# An antibody against the active-site face of a phage thioredoxin

A bulky tryptophan sits immediately ahead of the Cys-Gly-Pro-Cys motif typical of thioredoxins. It was the landmark of this site on TrxA, a thiol-disulfide isomerase and thioredoxin-family protein from an uncultured Caudovirales phage. The binder was an antibody Fv. Every structure and binding outcome here came from computation rather than experiment.

Target sequence: MNMKILKFSASWCGPCKMLSMTIKGIEDQIPYPVEEIDIDVNTEMAQKYSIRGVPTMVLVDGDKEVKRKVGAMTTPELKQFLSI

Starting antibody: VH: EVQLVESGGGLVQPGGSLRLSCAASGFPNRYYAMHWVRQAPGKGLEWVASIDTEDGDTYYADSVKGRFTISADTSKNTAYLQMNSLRAEDTAVYYCARPRWLVGGGIYLRYWGQGTLVTVSS VL: DIQMTQSPSSLSASVGDRVTITCRASQSIGDHLAWYQQKPGKAPKLLIYSTAFLQSGVPSRFSGSRSGTDFTLTISSLQPEDFATYYCQQNGDPEEYILTFGQGTKVEIK

The two are predicted to dock like this:
Amino acid sequence: MNMKILKFSASWCGPCKMLSMTIKGIEDQIPYPVEEIDIDVNTEMAQKYSIRGVPTMVLVDGDKEVKRKVGAMTTPELKQFLSI
Amino acid sequence: EVQLVESGGGLVQPGGSLRLSCAASGFPNRYYAMHWVRQAPGKGLEWVASIDTEDGDTYYADSVKGRFTISADTSKNTAYLQMNSLRAEDTAVYYCARPRWLVGGGIYLRYWGQGTLVTVSS
Amino acid sequence: DIQMTQSPSSLSASVGDRVTITCRASQSIGDHLAWYQQKPGKAPKLLIYSTAFLQSGVPSRFSGSRSGTDFTLTISSLQPEDFATYYCQQNGDPEEYILTFGQGTKVEIK
């Protein structure tokens, strides 16, 4: 199993901070590592995944994208995204 | 250092055509959404058209459908608005505008050009 | 299509006053609302995005809020440089690039 979550964000992004708080609120239930990717620093990764906006959560299995969600999520939406 | 520069405005007779250009520079990302927003003299802002150059999808206000065509040339970082069958009510300052990124899933127009005036009059 | 009803169309206020401008969406748009300031002869300037977040460089006297489909821009202490016209703008569906502006509110300083 090689699943992880790529969280594309930026330091100036209000909705990104809201998503981080939502993630922290259920961090004990999250079954995958969450890797923060700052789109202003790691432009190569943002291009690789065709990121149009922040926040964007991408679930990957190794190098393969499984699904993604654009925008901030409520706790129920985040649980649905994670299938938990 | 981000710039949007409109050009191509001018005086045209009813039924005529104009092509507006919006040259973009200083954007570090591949997100190529461009929006045209117009403002008639003494009036409010009116969205006209949008393009997503990644998907090629285009969107138009009902007031311009069938007469205006938005397009882009990503190799020149330039968007265009082809305006045909112009009417007096199309007289306005035309702005191009775009976000840097979608934020929270929404479109928020952080960057605007200076505008170019289109006058449709006999 | 989604209509934005902005009120009032104009107002006059004194320096230091609290000013409130309202936009109502004809249906739910979530938090997908922006506020713009436009001064005569200039392009609009983004003030607030996603209902309540201040754009970089915008003074903290500006704030945004929502109750259902009613959105409010508040200027807590009006300054002379706040003489301008204000517009709300919605885009409720990120998959569709259809935008709608309110009709505008002209704020005049007494």

Numbering runs sequentially along each chain rather than following an antibody scheme. Each variant was built from, and compared with, the working design, meaning the best one so far.

## The CDR-H3 loop

At the start, the third heavy-chain binding loop, CDR-H3, lay between target Trp12 and the target loop running from Arg52 to Val54. The first variant changed heavy-chain valine 103 to threonine and glycine 105 to leucine. Val103 had rested against target Trp12 and Pro15, while Gly105 grazed Val70 and Gly71.

The pair was flagged as probably binding far more loosely than the working design, and it could not be docked with confidence. A hydroxyl on a nonpolar patch or added bulk in the loop could have been responsible.

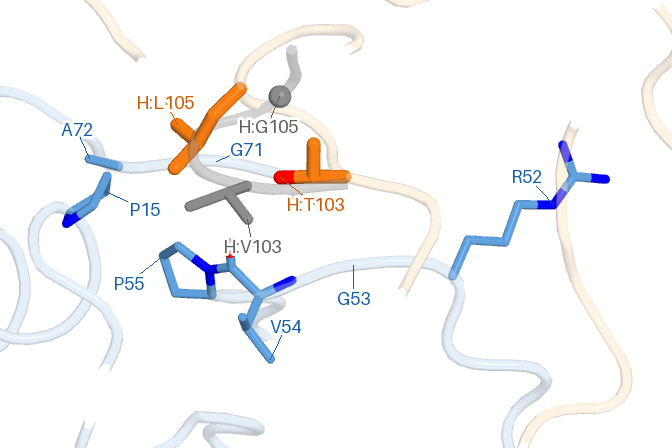
Heavy-chain valine 103 to threonine and glycine 105 to leucine, overlaid on the earlier pose near target Pro15, Val54 and Gly71, with old side chains gray, new ones orange and target residues blue. In every panel, a dashed line is a polar contact in that particular model; the text goes by what most predictions agree on, which may be fewer bonds.

Next came heavy-chain leucine 102 to glutamine. Leu102 had leaned on target Arg52 and formed backbone-to-backbone hydrogen bonds with Arg52 and Val54.

The predicted effect on affinity was beneficial, and this became the working design. Gln102 kept the same contacts, so they did not explain the gain. Nearby, heavy-chain Tyr32 replaced Tyr31 against Arg52, and heavy-chain Arg30 left target Gln47.

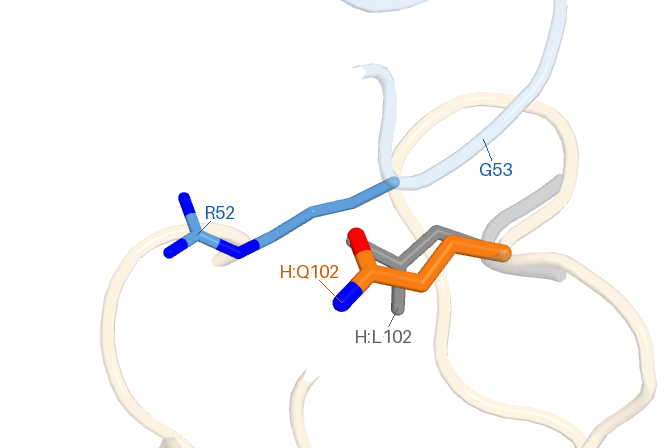
Heavy-chain leucine 102 to glutamine, beside target Arg52 and Gly53.

Heavy-chain glutamine 102 to phenylalanine was then paired with glycine 104 to aspartate. Gly104 had offered only a backbone hydrogen bond to target Val54, which Gln102 also bonded while lying against Arg52.

Carrying both, the antibody was predicted to bind better, and both were kept. Phe102 preserved the contacts at its position. Asp104 retained the Val54 bond, met target Pro15 and hydrogen-bonded to the backbone of Ala72, while heavy-chain Trp101 gained a bond to target Asp40. The extra anchoring may have helped, as may a ring against arginine, but neither substitution was tested alone.

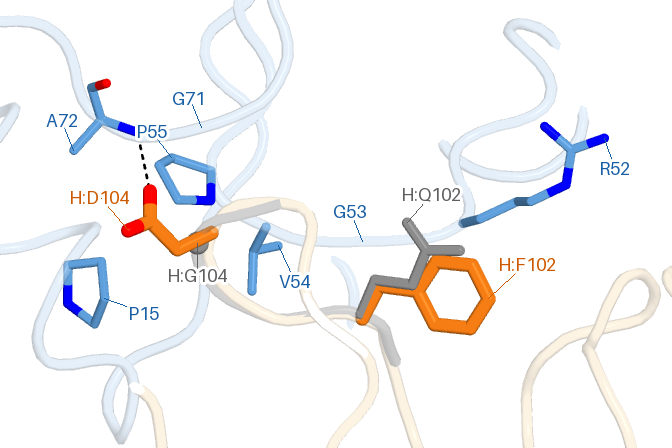
Heavy-chain glutamine 102 to phenylalanine and glycine 104 to aspartate, with target Pro15, Arg52, Val54 and Ala72.

Another variant took heavy-chain tryptophan 101 to phenylalanine and valine 103 to alanine. Both had contacted target Trp12, with Trp101 also reaching Ile39, Asp40 and Arg52, and Val103 reaching Pro15.

The computed effect on binding was strongly unfavorable, and no reliable pose emerged. Shrinking both side chains may have left too little nonpolar surface against Trp12.

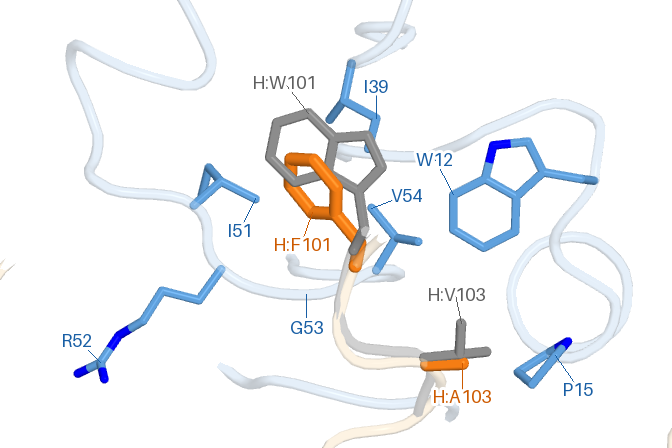
Heavy-chain tryptophan 101 to phenylalanine and valine 103 to alanine, near target Trp12, Pro15 and Ile39.

Heavy-chain arginine 30 to histidine came with aspartate 104 to valine. Arg30, in CDR-H1, lay against target Gln47 in the working design, and Asp104 touched Pro15, Val54 and Ala72.

This variant was predicted to bind much more weakly, and its placement was uncertain. Valine has no side-chain oxygen to bond with the Ala72 backbone, a plausible cost, though the histidine may have contributed.

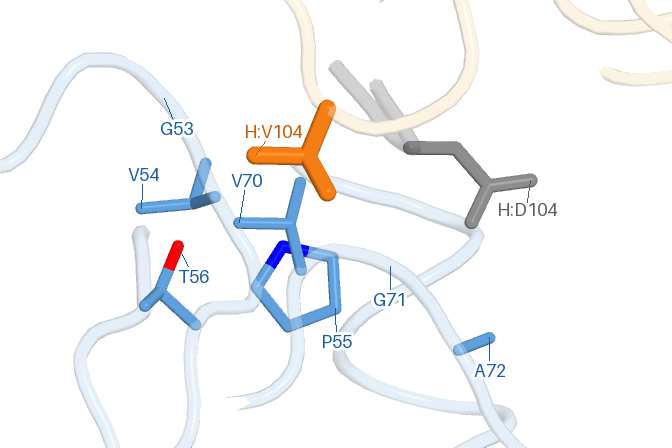
Heavy-chain aspartate 104 to valine, near target Val54, Gly71 and Ala72.

## Around target Ile39 and Arg52

Heavy-chain tryptophan 101 to phenylalanine returned, now with heavy-chain tyrosine 31 to phenylalanine. Tyr31 had only brushed target Gln47 and Ser50, whereas Trp101 sat among Trp12, Ile39 and Arg52 and bonded to Asp40.

Essentially no effect on affinity was expected, and the working design stayed. Phe31 made no lasting contact. Phe101 gave up the Asp40 bond but nestled against target Trp12, Ile39 and Ile51 through Val54, while heavy-chain Asn29 bonded to Asp40 instead. A smaller ring thus seemed acceptable, casting suspicion on Ala103 in the earlier pairing.

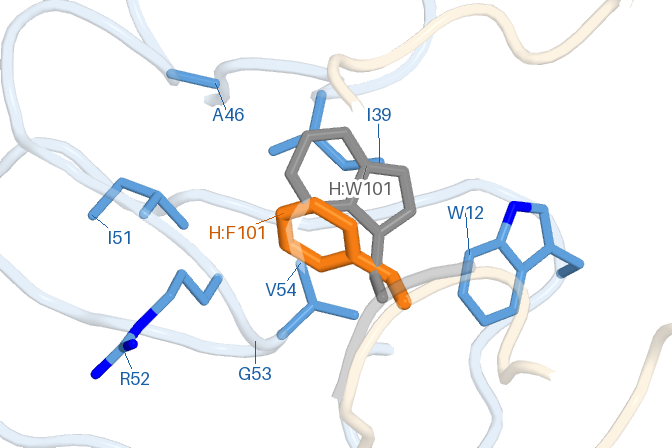
Heavy-chain tryptophan 101 to phenylalanine, among target Trp12, Ile39, Ile51 and Arg52.

The same position was changed again, with heavy-chain tryptophan 101 to arginine alongside light-chain asparagine 91 to glycine. Unlike Trp101, wedged between target Trp12 and Arg52, Asn91 in CDR-L3 had no persistent target contact.

With these substitutions, modelled binding was badly impaired. Arg101 still touched Trp12 and Ile39 and bonded to the Ile51 backbone, but lost Asp40 and Arg52. A positive charge may have suited this largely nonpolar spot beside Arg52 poorly, or the glycine may have loosened its own loop.

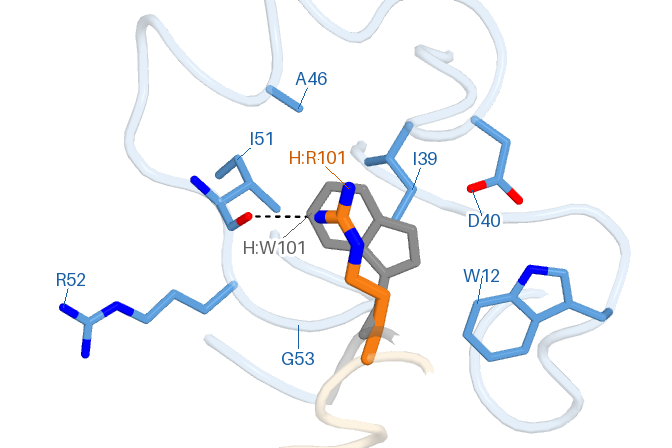
Heavy-chain tryptophan 101 to arginine, with target Trp12, Ile39, Asp40 and Ile51.

In CDR-H2, heavy-chain glutamate 54 to histidine was tried alone. Glu54 had hydrogen-bonded to target Ser50 and lain against Arg52, forming a salt bridge with it.

The prediction for binding was unfavorable. His54 touched both residues but made neither polar interaction, and heavy-chain Trp101 lost contact with Arg52. Heavy-chain Asp55 picked up a salt bridge to the arginine, which apparently did not make up for the missing glutamate.

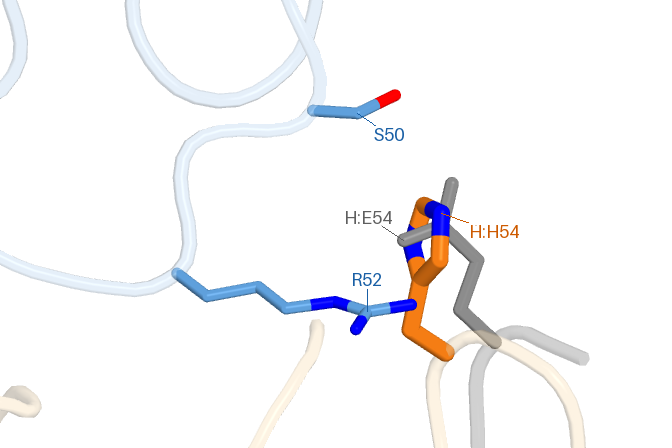
Heavy-chain glutamate 54 to histidine, beside target Ser50 and Arg52.

## CDR-H3 and its flanking loops

Heavy-chain phenylalanine 102 to leucine was combined with aspartate 104 to glutamate. Both old residues had bonded to the target Val54 backbone, with Phe102 also holding Arg52 and Asp104 meeting Pro15 and Ala72.

The variant came out as probably far looser, with no trustworthy pose. Leucine had been compatible with docking in the starting antibody, so the longer glutamate was the likelier culprit.

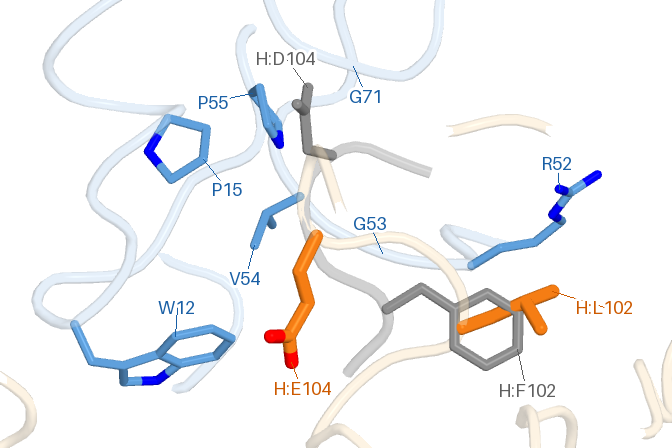
Heavy-chain phenylalanine 102 to leucine and aspartate 104 to glutamate, near target Pro15, Arg52 and Val54.

Heavy-chain tyrosine 31 to serine and light-chain serine 50 to glutamate altered opposite edges of the interface. Tyr31 had skimmed target Gln47 and Ser50, and light-chain Ser50 had skimmed Pro15.

The expected effect on affinity was severely detrimental. Neither new residue held a contact. Heavy-chain Arg100 lost its salt bridge to target Asp40, and light-chain Tyr49 lost its bond to the Gly14 backbone, suggesting that the disturbance spread inward.

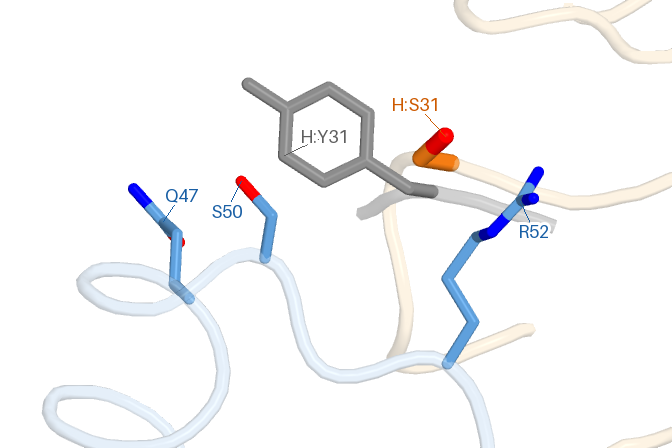
Heavy-chain tyrosine 31 to serine, near target Gln47, Ser50 and Arg52.

Heavy-chain tyrosine 31 to glutamate followed, with light-chain tyrosine 97 to proline. Both tyrosines had made only glancing contacts, the former with target Gln47 and Ser50 and the latter with Arg52.

So equipped, the antibody was predicted to bind far worse. Neither replacement engaged the target consistently. Heavy-chain Tyr32 moved onto Arg52, while Trp101 gained target Gly53 and lost its Asp40 bond. Either missing ring might have supported the surrounding loops.

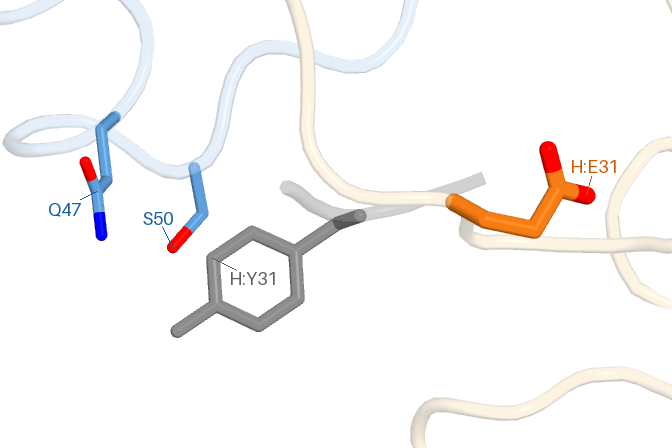
Heavy-chain tyrosine 31 to glutamate, near target Gln47 and Ser50.

Heavy-chain valine 103 to tryptophan was a single substitution at the residue resting on target Trp12 and Pro15.

Its computed effect on binding was sharply unfavorable, leaving no dependable pose. The large ring probably did not fit. Together with the threonine and alanine variants, this suggested a snug spot for a compact nonpolar side chain.

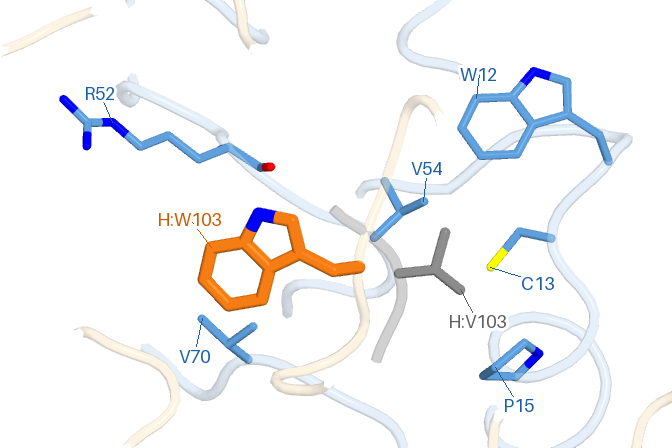
Heavy-chain valine 103 to tryptophan, near target Trp12, Cys13 and Pro15.

Heavy-chain aspartate 104 to glutamate reappeared with light-chain phenylalanine 53 to alanine. Asp104 had spanned target Pro15, Val54 and Ala72, and Phe53 had covered Gly14, Pro15 and Met18.

Much looser binding was predicted, and the complex could not be modelled confidently. Glutamate may have been too long for the aspartate's place, but stripping the ring from a hydrophobic helix surface could also explain the drop.

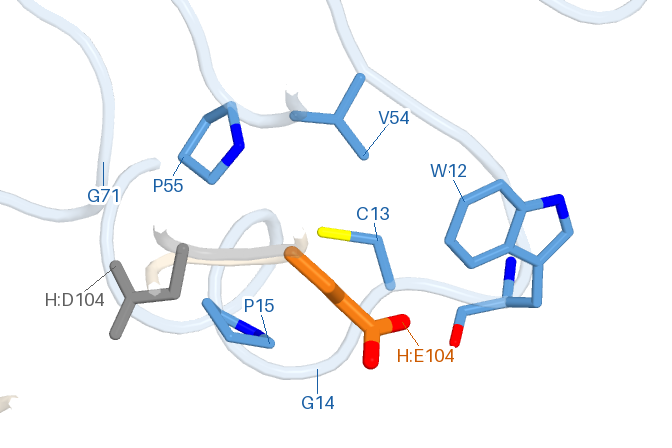
Heavy-chain aspartate 104 to glutamate, near target Pro15, Val54 and Gly71.

## The light-chain tyrosines

Light-chain tyrosine 49 to phenylalanine removed one hydroxyl from a framework residue that had hydrogen-bonded to the backbone of target Trp12 and Gly14.

The modelled effect on affinity was detrimental. Phe49 only grazed Trp12, light-chain Phe53 slipped off target Met18, and heavy-chain Trp101 lost its Asp40 bond. The hydroxyl probably helped position the antibody against the active site.

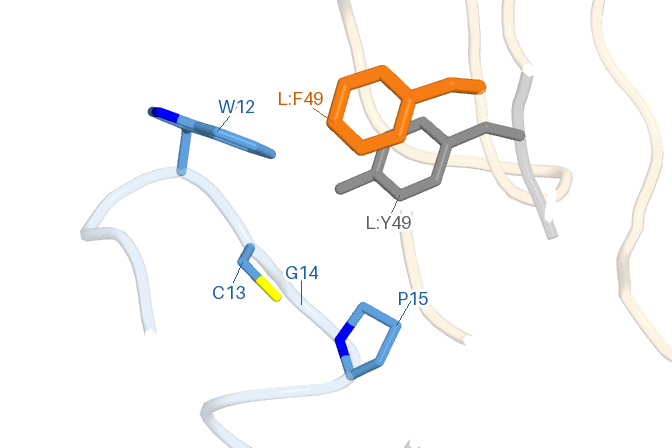
Light-chain tyrosine 49 to phenylalanine, beside target Trp12, Cys13 and Gly14.

Light-chain tyrosine 97 to asparagine changed the CDR-L3 residue that lightly touched target Arg52.

With this substitution alone, predicted binding was greatly impaired. Asn97 made no stable contact. Losing so light a touch hardly explained the size of the drop, so the ring may have braced neighboring loops, which would also fit the proline variant.

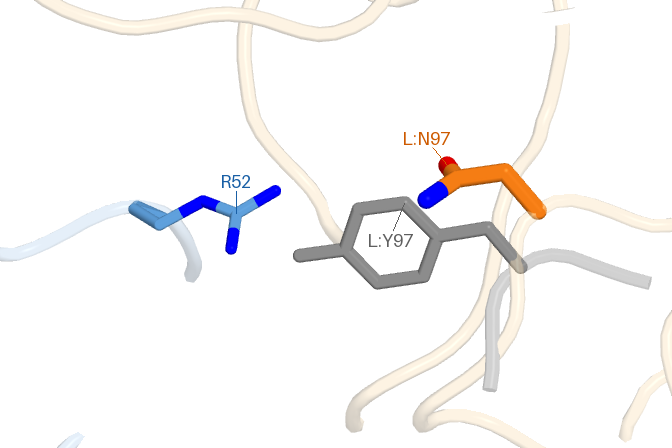
Light-chain tyrosine 97 to asparagine, near target Arg52.

## CDR-H1 and the rim of the site

Heavy-chain tyrosine 32 to isoleucine was paired with light-chain serine 50 to threonine. Tyr32 had no regular target contact in the working design, and light-chain Ser50 just reached target Pro15.

The computed effect on binding was favorable, and both substitutions were carried forward. Ile32 brushed target Arg52, Thr50 still only brushed Pro15, and heavy-chain Asp55 gained a salt bridge to Arg52. That bridge may have helped, but the credit could not be divided between the substitutions.

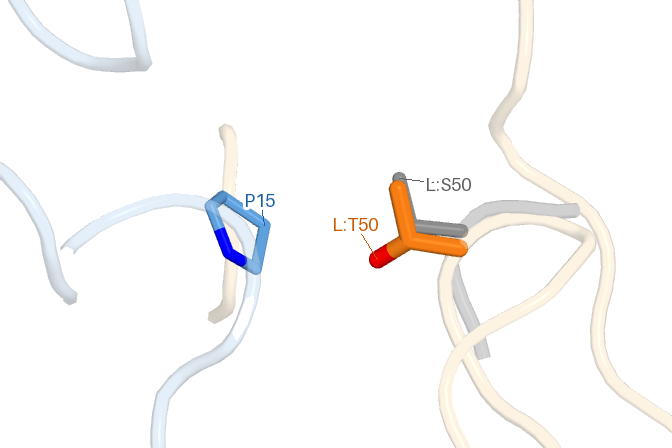
Light-chain serine 50 to threonine, beside target Pro15.

Heavy-chain asparagine 29 to tyrosine came with tryptophan 101 to valine. Asn29 had not engaged the target steadily, while Trp101 lay against Ile39 and Arg52 and bonded to Asp40.

The pair was flagged as probably looser than the working design. Tyr29 reached target Ile39 and Thr43, and Val101 touched Trp12, Ile39 and Gly53. However, position 101 lost Arg52 and Asp40, and the heavy-chain Asp55 salt bridge vanished. Valine may have filled the space less well than an aromatic ring.

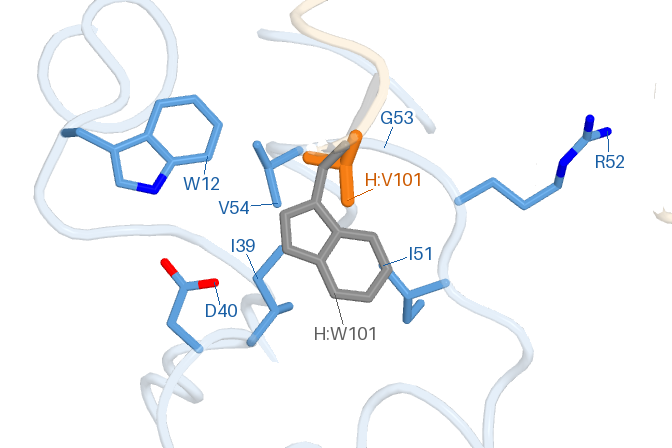
Heavy-chain tryptophan 101 to valine, among target Trp12, Ile39, Asp40 and Gly53.

## What this target wants

The best design carried heavy-chain Ile32, Phe102 and Asp104 and light-chain Thr50. It was predicted to bind far better than the starting antibody, with moderate confidence in the modelled interface.

Final antibody: VH: EVQLVESGGGLVQPGGSLRLSCAASGFPNRYIAMHWVRQAPGKGLEWVASIDTEDGDTYYADSVKGRFTISADTSKNTAYLQMNSLRAEDTAVYYCARPRWFVDGGIYLRYWGQGTLVTVSS VL: DIQMTQSPSSLSASVGDRVTITCRASQSIGDHLAWYQQKPGKAPKLLIYTTAFLQSGVPSRFSGSRSGTDFTLTISSLQPEDFATYYCQQNGDPEEYILTFGQGTKVEIK

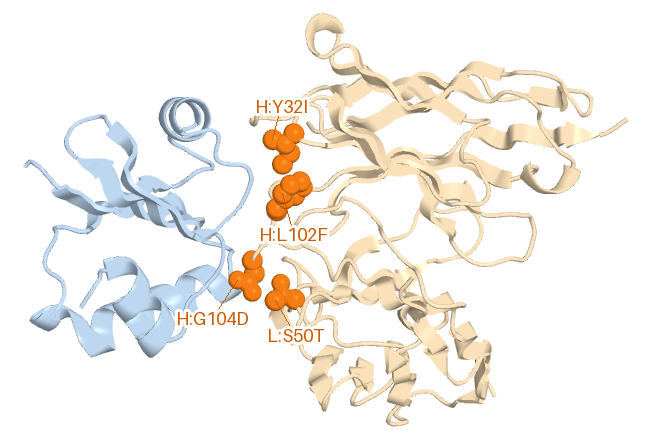
The whole final complex, with the target pale blue, the antibody pale orange and side chains that differ from the start shown as orange spheres.

The predictions favored a CDR-H3 whose backbone, at heavy-chain positions 102 and 104, paired with target Arg52 and Val54. They favored an aromatic ring at 101 beside target Ile39, a compact valine at 103 against Trp12 and Pro15, and a short aspartate at 104 reaching Ala72. Position 102 accepted more varied side chains.

Around that core, the favored design met target Arg52 with heavy-chain Asp52, Glu54 and Asp55, and target Asp40 with heavy-chain Arg100. Light-chain Tyr49 bonded to the active-site backbone, Phe53 covered target Pro15 and Met18, and Tyr97 hydrogen-bonded to Arg52.

The clearest things to avoid, each predicted to weaken binding on its own, were a bulky ring at heavy-chain 103 and the loss of heavy-chain Glu54, the light-chain Tyr49 hydroxyl or light-chain Tyr97. On evidence from paired substitutions only, the predictions also disfavored arginine or valine at heavy-chain 101, threonine or alanine at 103, valine or glutamate at 104, and serine or glutamate in place of the ring at 31.